Researcher: The target is elongation factor P from Alphaproteobacteria, possibly a single domain of it: MSTLPIGTYTCELPGDAGGAPGKLVPEYEFRIVNSSSYKAGGIRGSYLFVGDRVTMTGGKHKGLKLHRISSNFLRQVKDDGRDGEMRCVLSAHN

The starting nanobody, numbered sequentially like the target, is: QVQLVESGGGLVQAGGSLRLSCAASGFTYSVWRMEWYRQAPGKEREGLAYIYSSGHGTRYADSVKGRFTISRDNAKNTVYLQMNSLKPEDTAVYYCNVQERISEDTWKSYWGQGTQVTVSA

The two are predicted to dock like this:
Amino acid sequence: MSTLPIGTYTCELPGDAGGAPGKLVPEYEFRIVNSSSYKAGGIRGSYLFVGDRVTMTGGKHKGLKLHRISSNFLRQVKDDGRDGEMRCVLSAHN
Amino acid sequence: QVQLVESGGGLVQAGGSLRLSCAASGFTYSVWRMEWYRQAPGKEREGLAYIYSSGHGTRYADSVKGRFTISRDNAKNTVYLQMNSLKPEDTAVYYCNVQERISEDTWKSYWGQGTQVTVSA
Repeated sequence: MSTLPIGTYTCELPGDAGGAPGKLVPEYEFRIVNSSSYKAGGIRGSYLFVGDRVTMTGGKHKGLKLHRISSNFLRQVKDDGRDGEMRCVLSAHN
Repeated sequence: QVQLVESGGGLVQAGGSLRLSCAASGFTYSVWRMEWYRQAPGKEREGLAYIYSSGHGTRYADSVKGRFTISRDNAKNTVYLQMNSLKPEDTAVYYCNVQERISEDTWKSYWGQGTQVTVSA
């Protein structure tokens, strides 16, 4: 049974000029604190993890949908259901 | 106070390998993200790879994907670049860049002085 690892997830957009390190999007950063809760901006929220899909159901990022690509890597899901350009990666174990 | 000490550059024949190191010290806060860049004469600096303190979130430039591997040792605050299957076009000065996380919203970036890699045909 898979679980979303506890820790800080840093979100990035693709970089300029052909593959430089990604451009940070610090306003989307979040910390997974247990199997159902996250923190962002000092606010605890809830999330739902079903299959490979994560939905922030409360808190600062309510409505954010993510696609779990691997245990430490999530991709933003756009309103049309397709993966977007923003990725969120486990950046610190905390 | 902050120091970045790069090493491992040199002259190598095409098809060979080199391992670059960048030891970082003198930080007040945690070193959060470590990165490698290169710059060849007459060209813009190219970002090659980066890695977070978790050991995850790696990403590579298309020009080096499959040949180069970034890794880090958090106990030593050191980042490595293993370069395999080197080509003459990999000839450049290689730089490390490290990101100190000051707060949730603030990072500070530091650059090394660079180390020359020359790949002969």

Modeller: All structures and binding effects here come from prediction, not laboratory measurement.

Researcher: Do S53A and S54F in CDR2, with R101G in CDR3, favour or disfavour binding?

Modeller: They are predicted to disfavour it strongly. The original serines hydrogen-bond to the target's backbone at L90 and S91, and binder R101 forms a salt bridge with target E29. The variant removes both hydroxyls and the charge, and cannot be placed reliably, so no single change can be blamed.

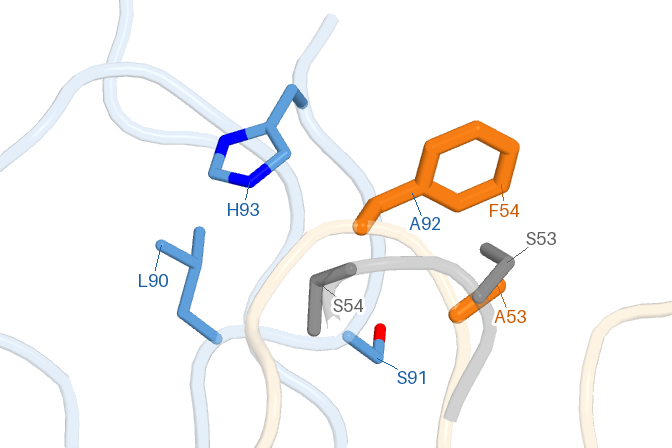
S53A and S54F overlaid on the earlier pose near target L90, S91 and H93, with old side chains gray, new ones orange and target residues blue. Only one of the repeated predictions is pictured each time, with dashes for its possible hydrogen bonds; the text counts only contacts that most of the models share.

Researcher: Is a variant with Y52E, R101S and E104K likely to gain or lose affinity?

Modeller: Likely to lose a great deal, and its position becomes uncertain. Binder Y52, in CDR2, lies against target T10, V89 and S91 and hydrogen-bonds to E12. A glutamate there may repel E12. The salt bridge to target E29 also goes, while binder E104 only grazes that residue to begin with.

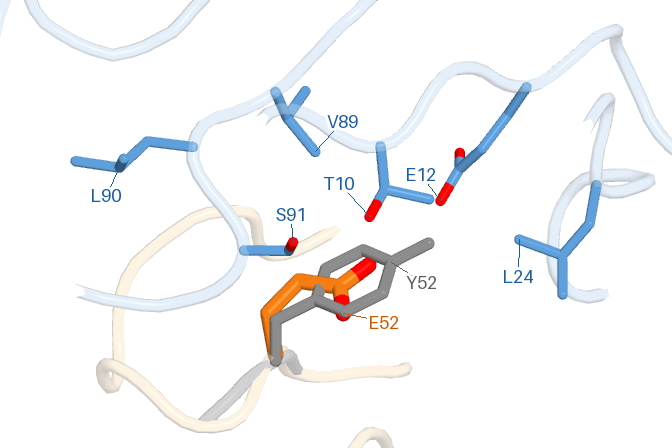
Y52E overlaid on the earlier pose near target T10, E12, V89 and S91.

Researcher: Any binding penalty from G47R, Y50Q and S54G?

Modeller: Yes, a large predicted penalty, with no dependable pose. The binder's framework G47 skims target G19 to P21, where arginine may not fit. In CDR2, Y50 hydrogen-bonds to target E12 and R87, and glycine at 54 may slacken the backbone pairing with target S91.

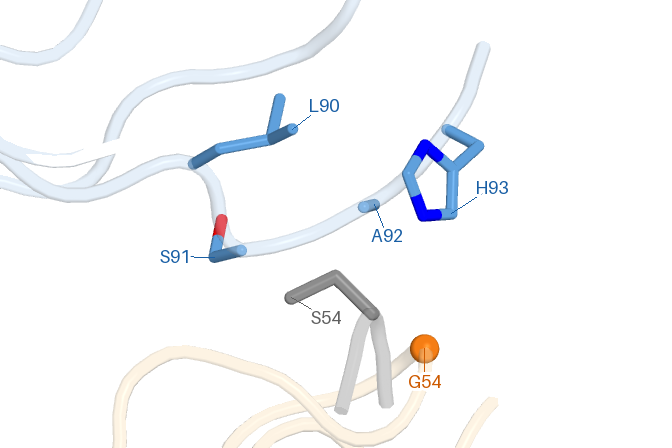
S54G overlaid on the earlier pose beside target L90, S91 and H93.

Researcher: With G47S, Y52W and W107G, does the nanobody hold on as well as before?

Modeller: No, its modelled hold is far weaker and its placement unclear. Glycine removes the CDR3 ring that covers target L24 and P26, while tryptophan at 52 lacks the hydroxyl that can bond to target E12. Either could matter, as could the added side chain at 47.

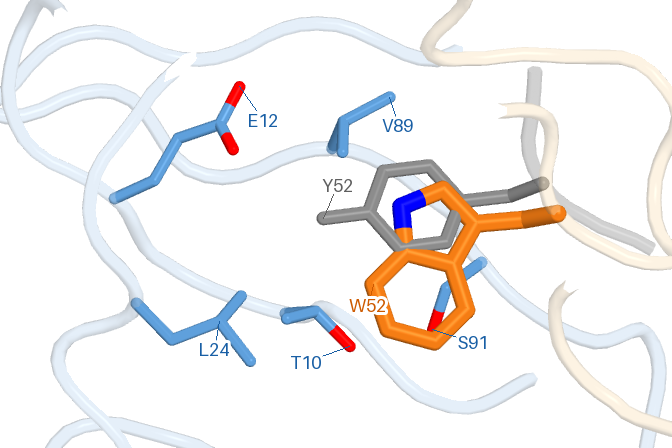
Y52W with target T10, E12, V89 and S91.

Researcher: Is Y50F with S53N and S54G an improvement or a regression?

Modeller: A large predicted regression, without a trustworthy pose. Phenylalanine keeps the ring at 50 but cannot hydrogen-bond to target E12 or R87. Both serines facing the target's L90 and S91 backbone are also replaced, so several polar attachments are probably disturbed at once.

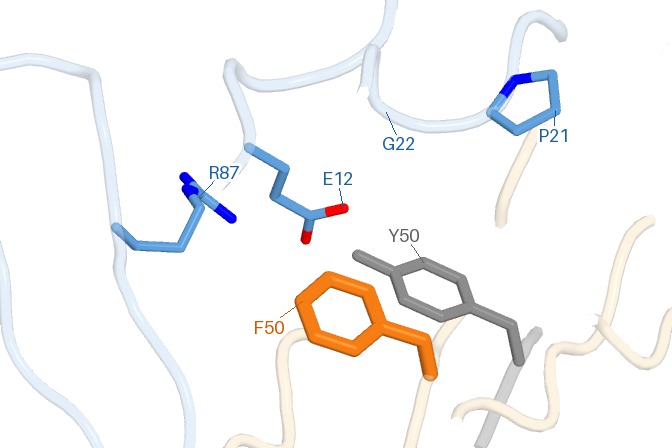
Y50F with target E12, P21 and R87.

Researcher: Would you expect Y52F, S53I and S54K to loosen the hold?

Modeller: Yes, I'd expect it to loosen greatly, and no clear pose emerges. Position 52 loses its hydroxyl for target E12, and larger side chains replace the serines, perhaps obstructing the close approach to the target's backbone.

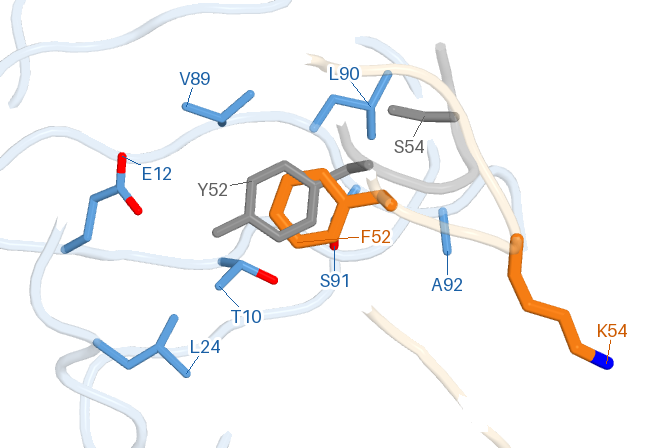
Y52F and S54K with target E12, V89, L90 and S91.

Researcher: Do Y29P and S30R in CDR1, with D105G in CDR3, favour or disfavour binding?

Modeller: They strongly favour it in the prediction, making this the best design so far. None of the old residues has a steady target contact. Now binder R30 just brushes target A92, and G105 brushes P26 and E29.

Elsewhere, binder V31 meets target T8, R33 hydrogen-bonds to the G22 backbone, and Q99 meets L24. Binder W32 leaves target T10 and L24, and Y52 rests less against E12 but keeps its hydrogen bond. The loops may settle differently, and removing an aspartate near acidic target E29 may help.

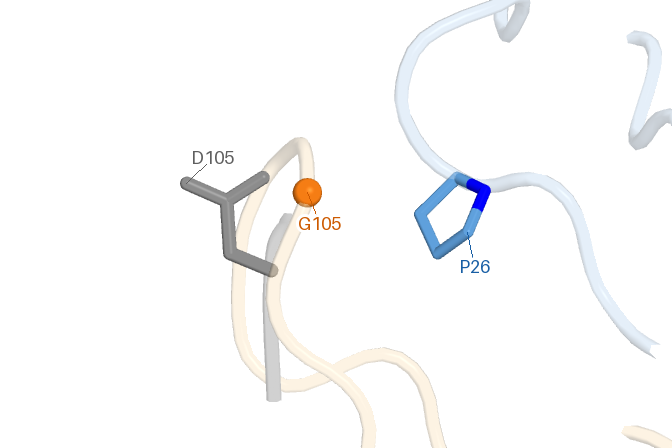
D105G near target P26.

Researcher: Building on that, are G47K, S53T and S54N likely to gain or lose affinity?

Modeller: Likely to lose heavily, with no reliable placement. Threonine and asparagine can still hydrogen-bond, so the serines' small size may matter beside target L90 and S91. Lysine at 47 could equally be crowding target A20 and P21.

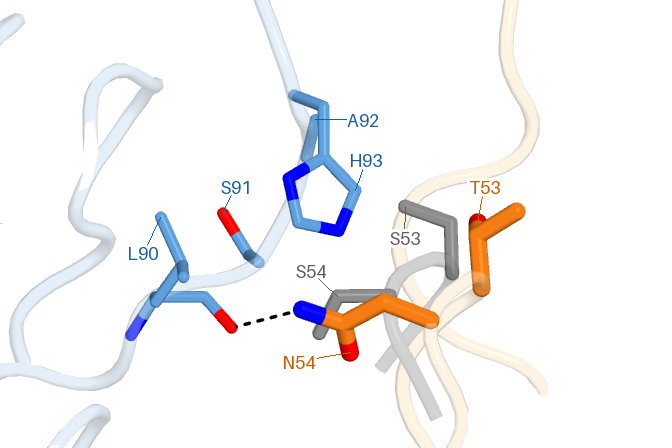
S53T and S54N beside target L90, S91 and H93.

Researcher: Any penalty from Y50M, Y52F and R101K?

Modeller: Yes, a predicted penalty. Binder M50 and F52 still touch the target, but the tyrosines' hydrogen bonds to E12 vanish, as does Y50's to R87. Binder K101 preserves the salt bridge with target E29. Binder R59 and G105 gain hydrogen bonds, while Q99 leaves target L24. I suspect the cost lies in covering a carboxylate with groups that cannot bond to it.

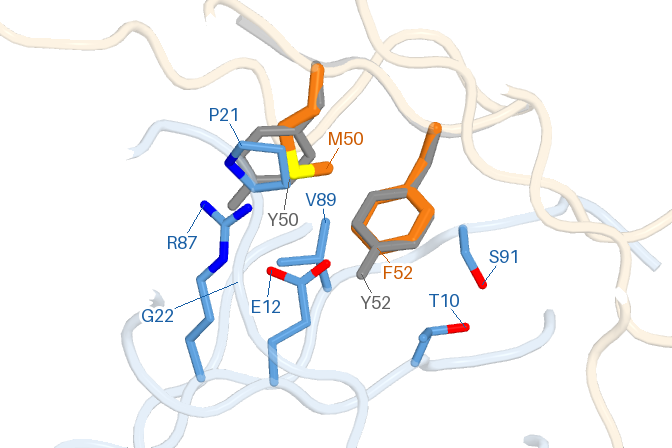
Y50M and Y52F around target E12, P21, R87 and V89.

Researcher: With P29N, R30S and Q99R, does it hold on as well as before?

Modeller: Yes, and it's predicted to hold better, so this becomes the best design so far. The restored binder S30 hydrogen-bonds to target N94, where arginine only grazed A92. Position 29 still has no steady contact. In CDR3, R99 touches target L24 less than glutamine does, and binder R59 comes near like-charged target R75. The new bond may help, but these contacts explain the gain only partly.

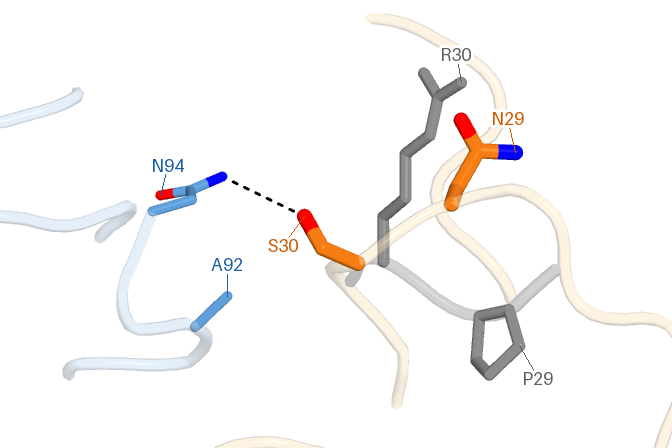
P29N and R30S near target A92 and N94.

Researcher: Is L48F with Y50M and Y52F an improvement or a regression on that?

Modeller: A predicted regression. Framework position 48 hardly reaches the target either way. Binder M50 keeps only target P21, losing hydrogen bonds to E12, R87 and the G22 backbone. Binder F52 keeps its other contacts but no bond to E12. Binder R59's new bond to the target's A20 backbone apparently doesn't compensate. This pair at 50 and 52 again points to E12 needing polar partners.

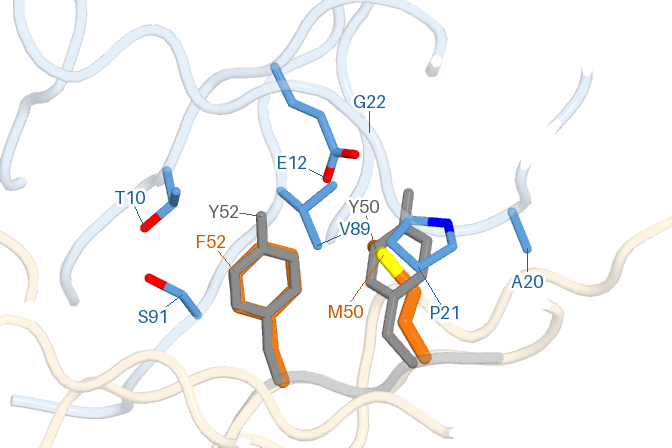
Y50M and Y52F with target E12, P21, G22 and V89.

Researcher: Would you expect Y52V, R101K and G105A to loosen the hold?

Modeller: Yes, sharply, and the predicted pose becomes uncertain. Valine lacks both the ring covering target T10, V89 and S91 and the hydroxyl for E12. Lysine at 101 can reach target E29, as seen earlier, and binder G105 only skims P26, so I mainly suspect position 52.

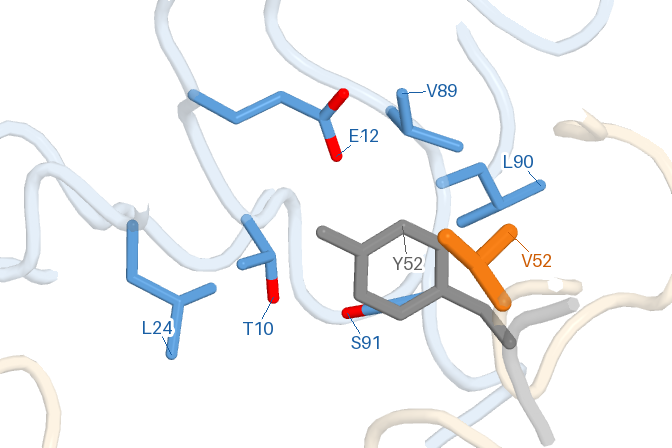
Y52V overlaid on the earlier pose near target T10, E12, V89 and S91.

Researcher: Do S30G, Y52L and G105P favour or disfavour binding?

Modeller: They disfavour it strongly in the model, leaving no convincing pose. Glycine drops the hydroxyl available to target N94, and proline may constrain CDR3. Leucine at 52 is hydrophobic, but offers neither a flat ring nor a partner for target E12.

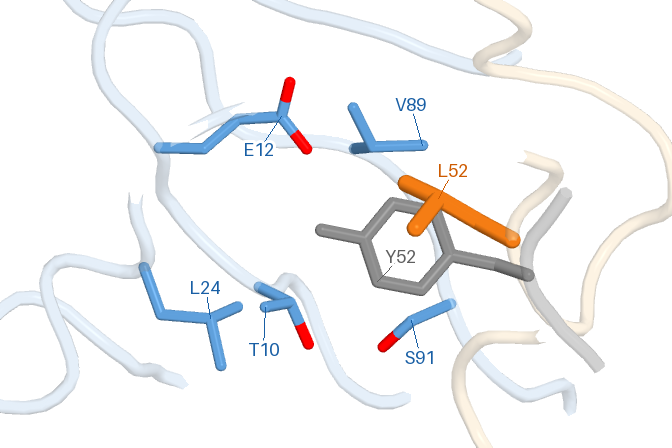
Y52L overlaid on the earlier pose near target T10, E12, V89 and S91.

Researcher: Are Y52L, S54Q and R101K likely to gain or lose affinity?

Modeller: Likely to lose much of it, again without a dependable placement. The charge facing target E29 remains, but both the tyrosine bonded to E12 and the serine against L90 and S91 are replaced. Either could account for it.

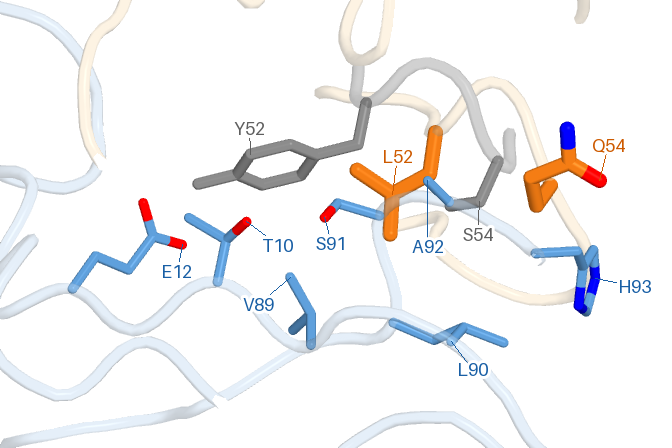
Y52L and S54Q with target E12, V89, L90 and S91.

Researcher: Any penalty from I102V, T106S and W107Y in CDR3?

Modeller: Yes, a penalty is predicted. Positions 102 and 106 have no steady contacts before or after. Binder W107 spans target T10, L24 and P26, whereas tyrosine reaches only L24. The smaller ring is the likeliest cause, though the other changes could affect loop shape.

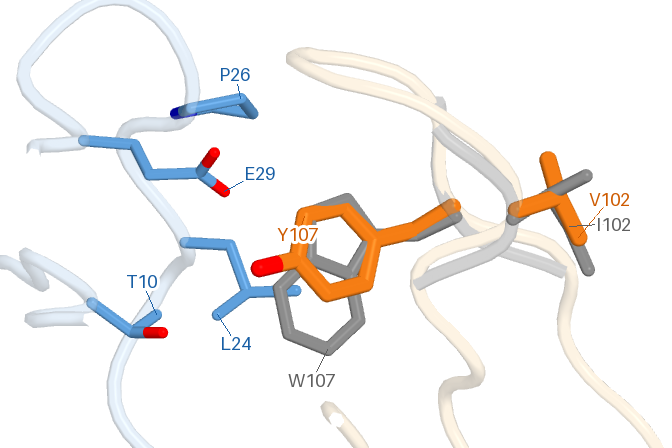
W107Y and I102V with target T10, L24 and P26.

Researcher: With V31H, Y50Q and G105N, does it hold on as well as before?

Modeller: Yes, and the modelled hold is better, so these changes are kept. In CDR1, H31 retains valine's contacts with target T8 and A92 and adds hydrogen bonds to T10 and S91. Binder Q50 gives up the ring contacts and the R87 bond but, unlike methionine, still bonds to target E12 and the G22 backbone. Its earlier setback may therefore stem from the accompanying changes.

Binder N105 lightly touches target P26 and E27. Binder S54 meets target H93 and E104 gains a salt bridge with K60, while S30's bond to N94 and E104's contact with A40 go. No change can take sole credit.

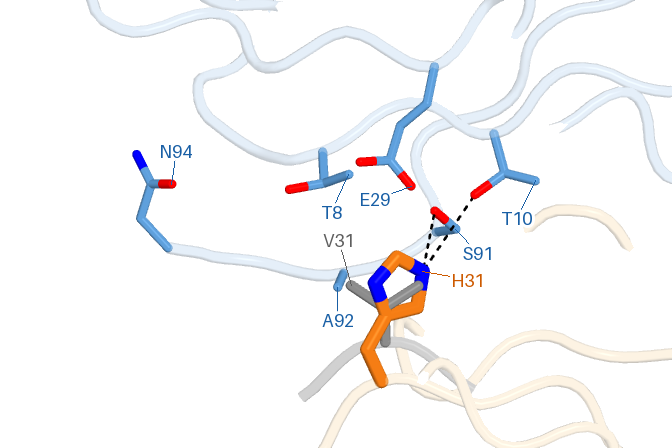
V31H with target T8, T10, S91 and A92.

Researcher: Which design is best overall?

Modeller: That one, predicted to bind far better than the start, with a confidently modelled interface. It carries Y29N, V31H, Y50Q, Q99R and D105N: QVQLVESGGGLVQAGGSLRLSCAASGFTNSHWRMEWYRQAPGKEREGLAQIYSSGHGTRYADSVKGRFTISRDNAKNTVYLQMNSLKPEDTAVYYCNVRERISENTWKSYWGQGTQVTVSA

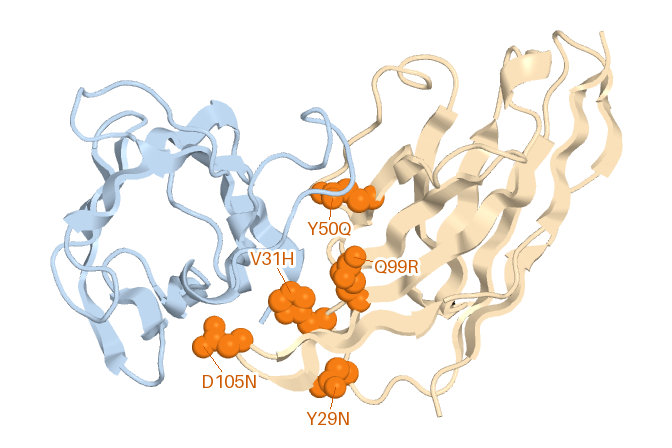
The final complex, target pale blue and binder pale orange, with side chains differing from the start as orange spheres.

Researcher: What does this target want from a binder?

Modeller: The predictions favour polar partners around target E12: arginine at binder position 33, a hydrogen-bonding side chain such as glutamine at 50, and tyrosine at 52, whose ring also covers T10, V89 and S91. They favour small serines at 53 and 54 against the target's L90 and S91 backbone, and histidine at 31 bonding to T10 and S91. In CDR3, they favour a positive charge at 101 for target E29 and tryptophan at 107 across T10, L24 and P26.

They argue against stripping hydrogen-bonding groups from 50 and 52, replacing the serines, adding a side chain at 47 or shrinking 107. Since every variant combines changes, these single-position preferences remain inferences.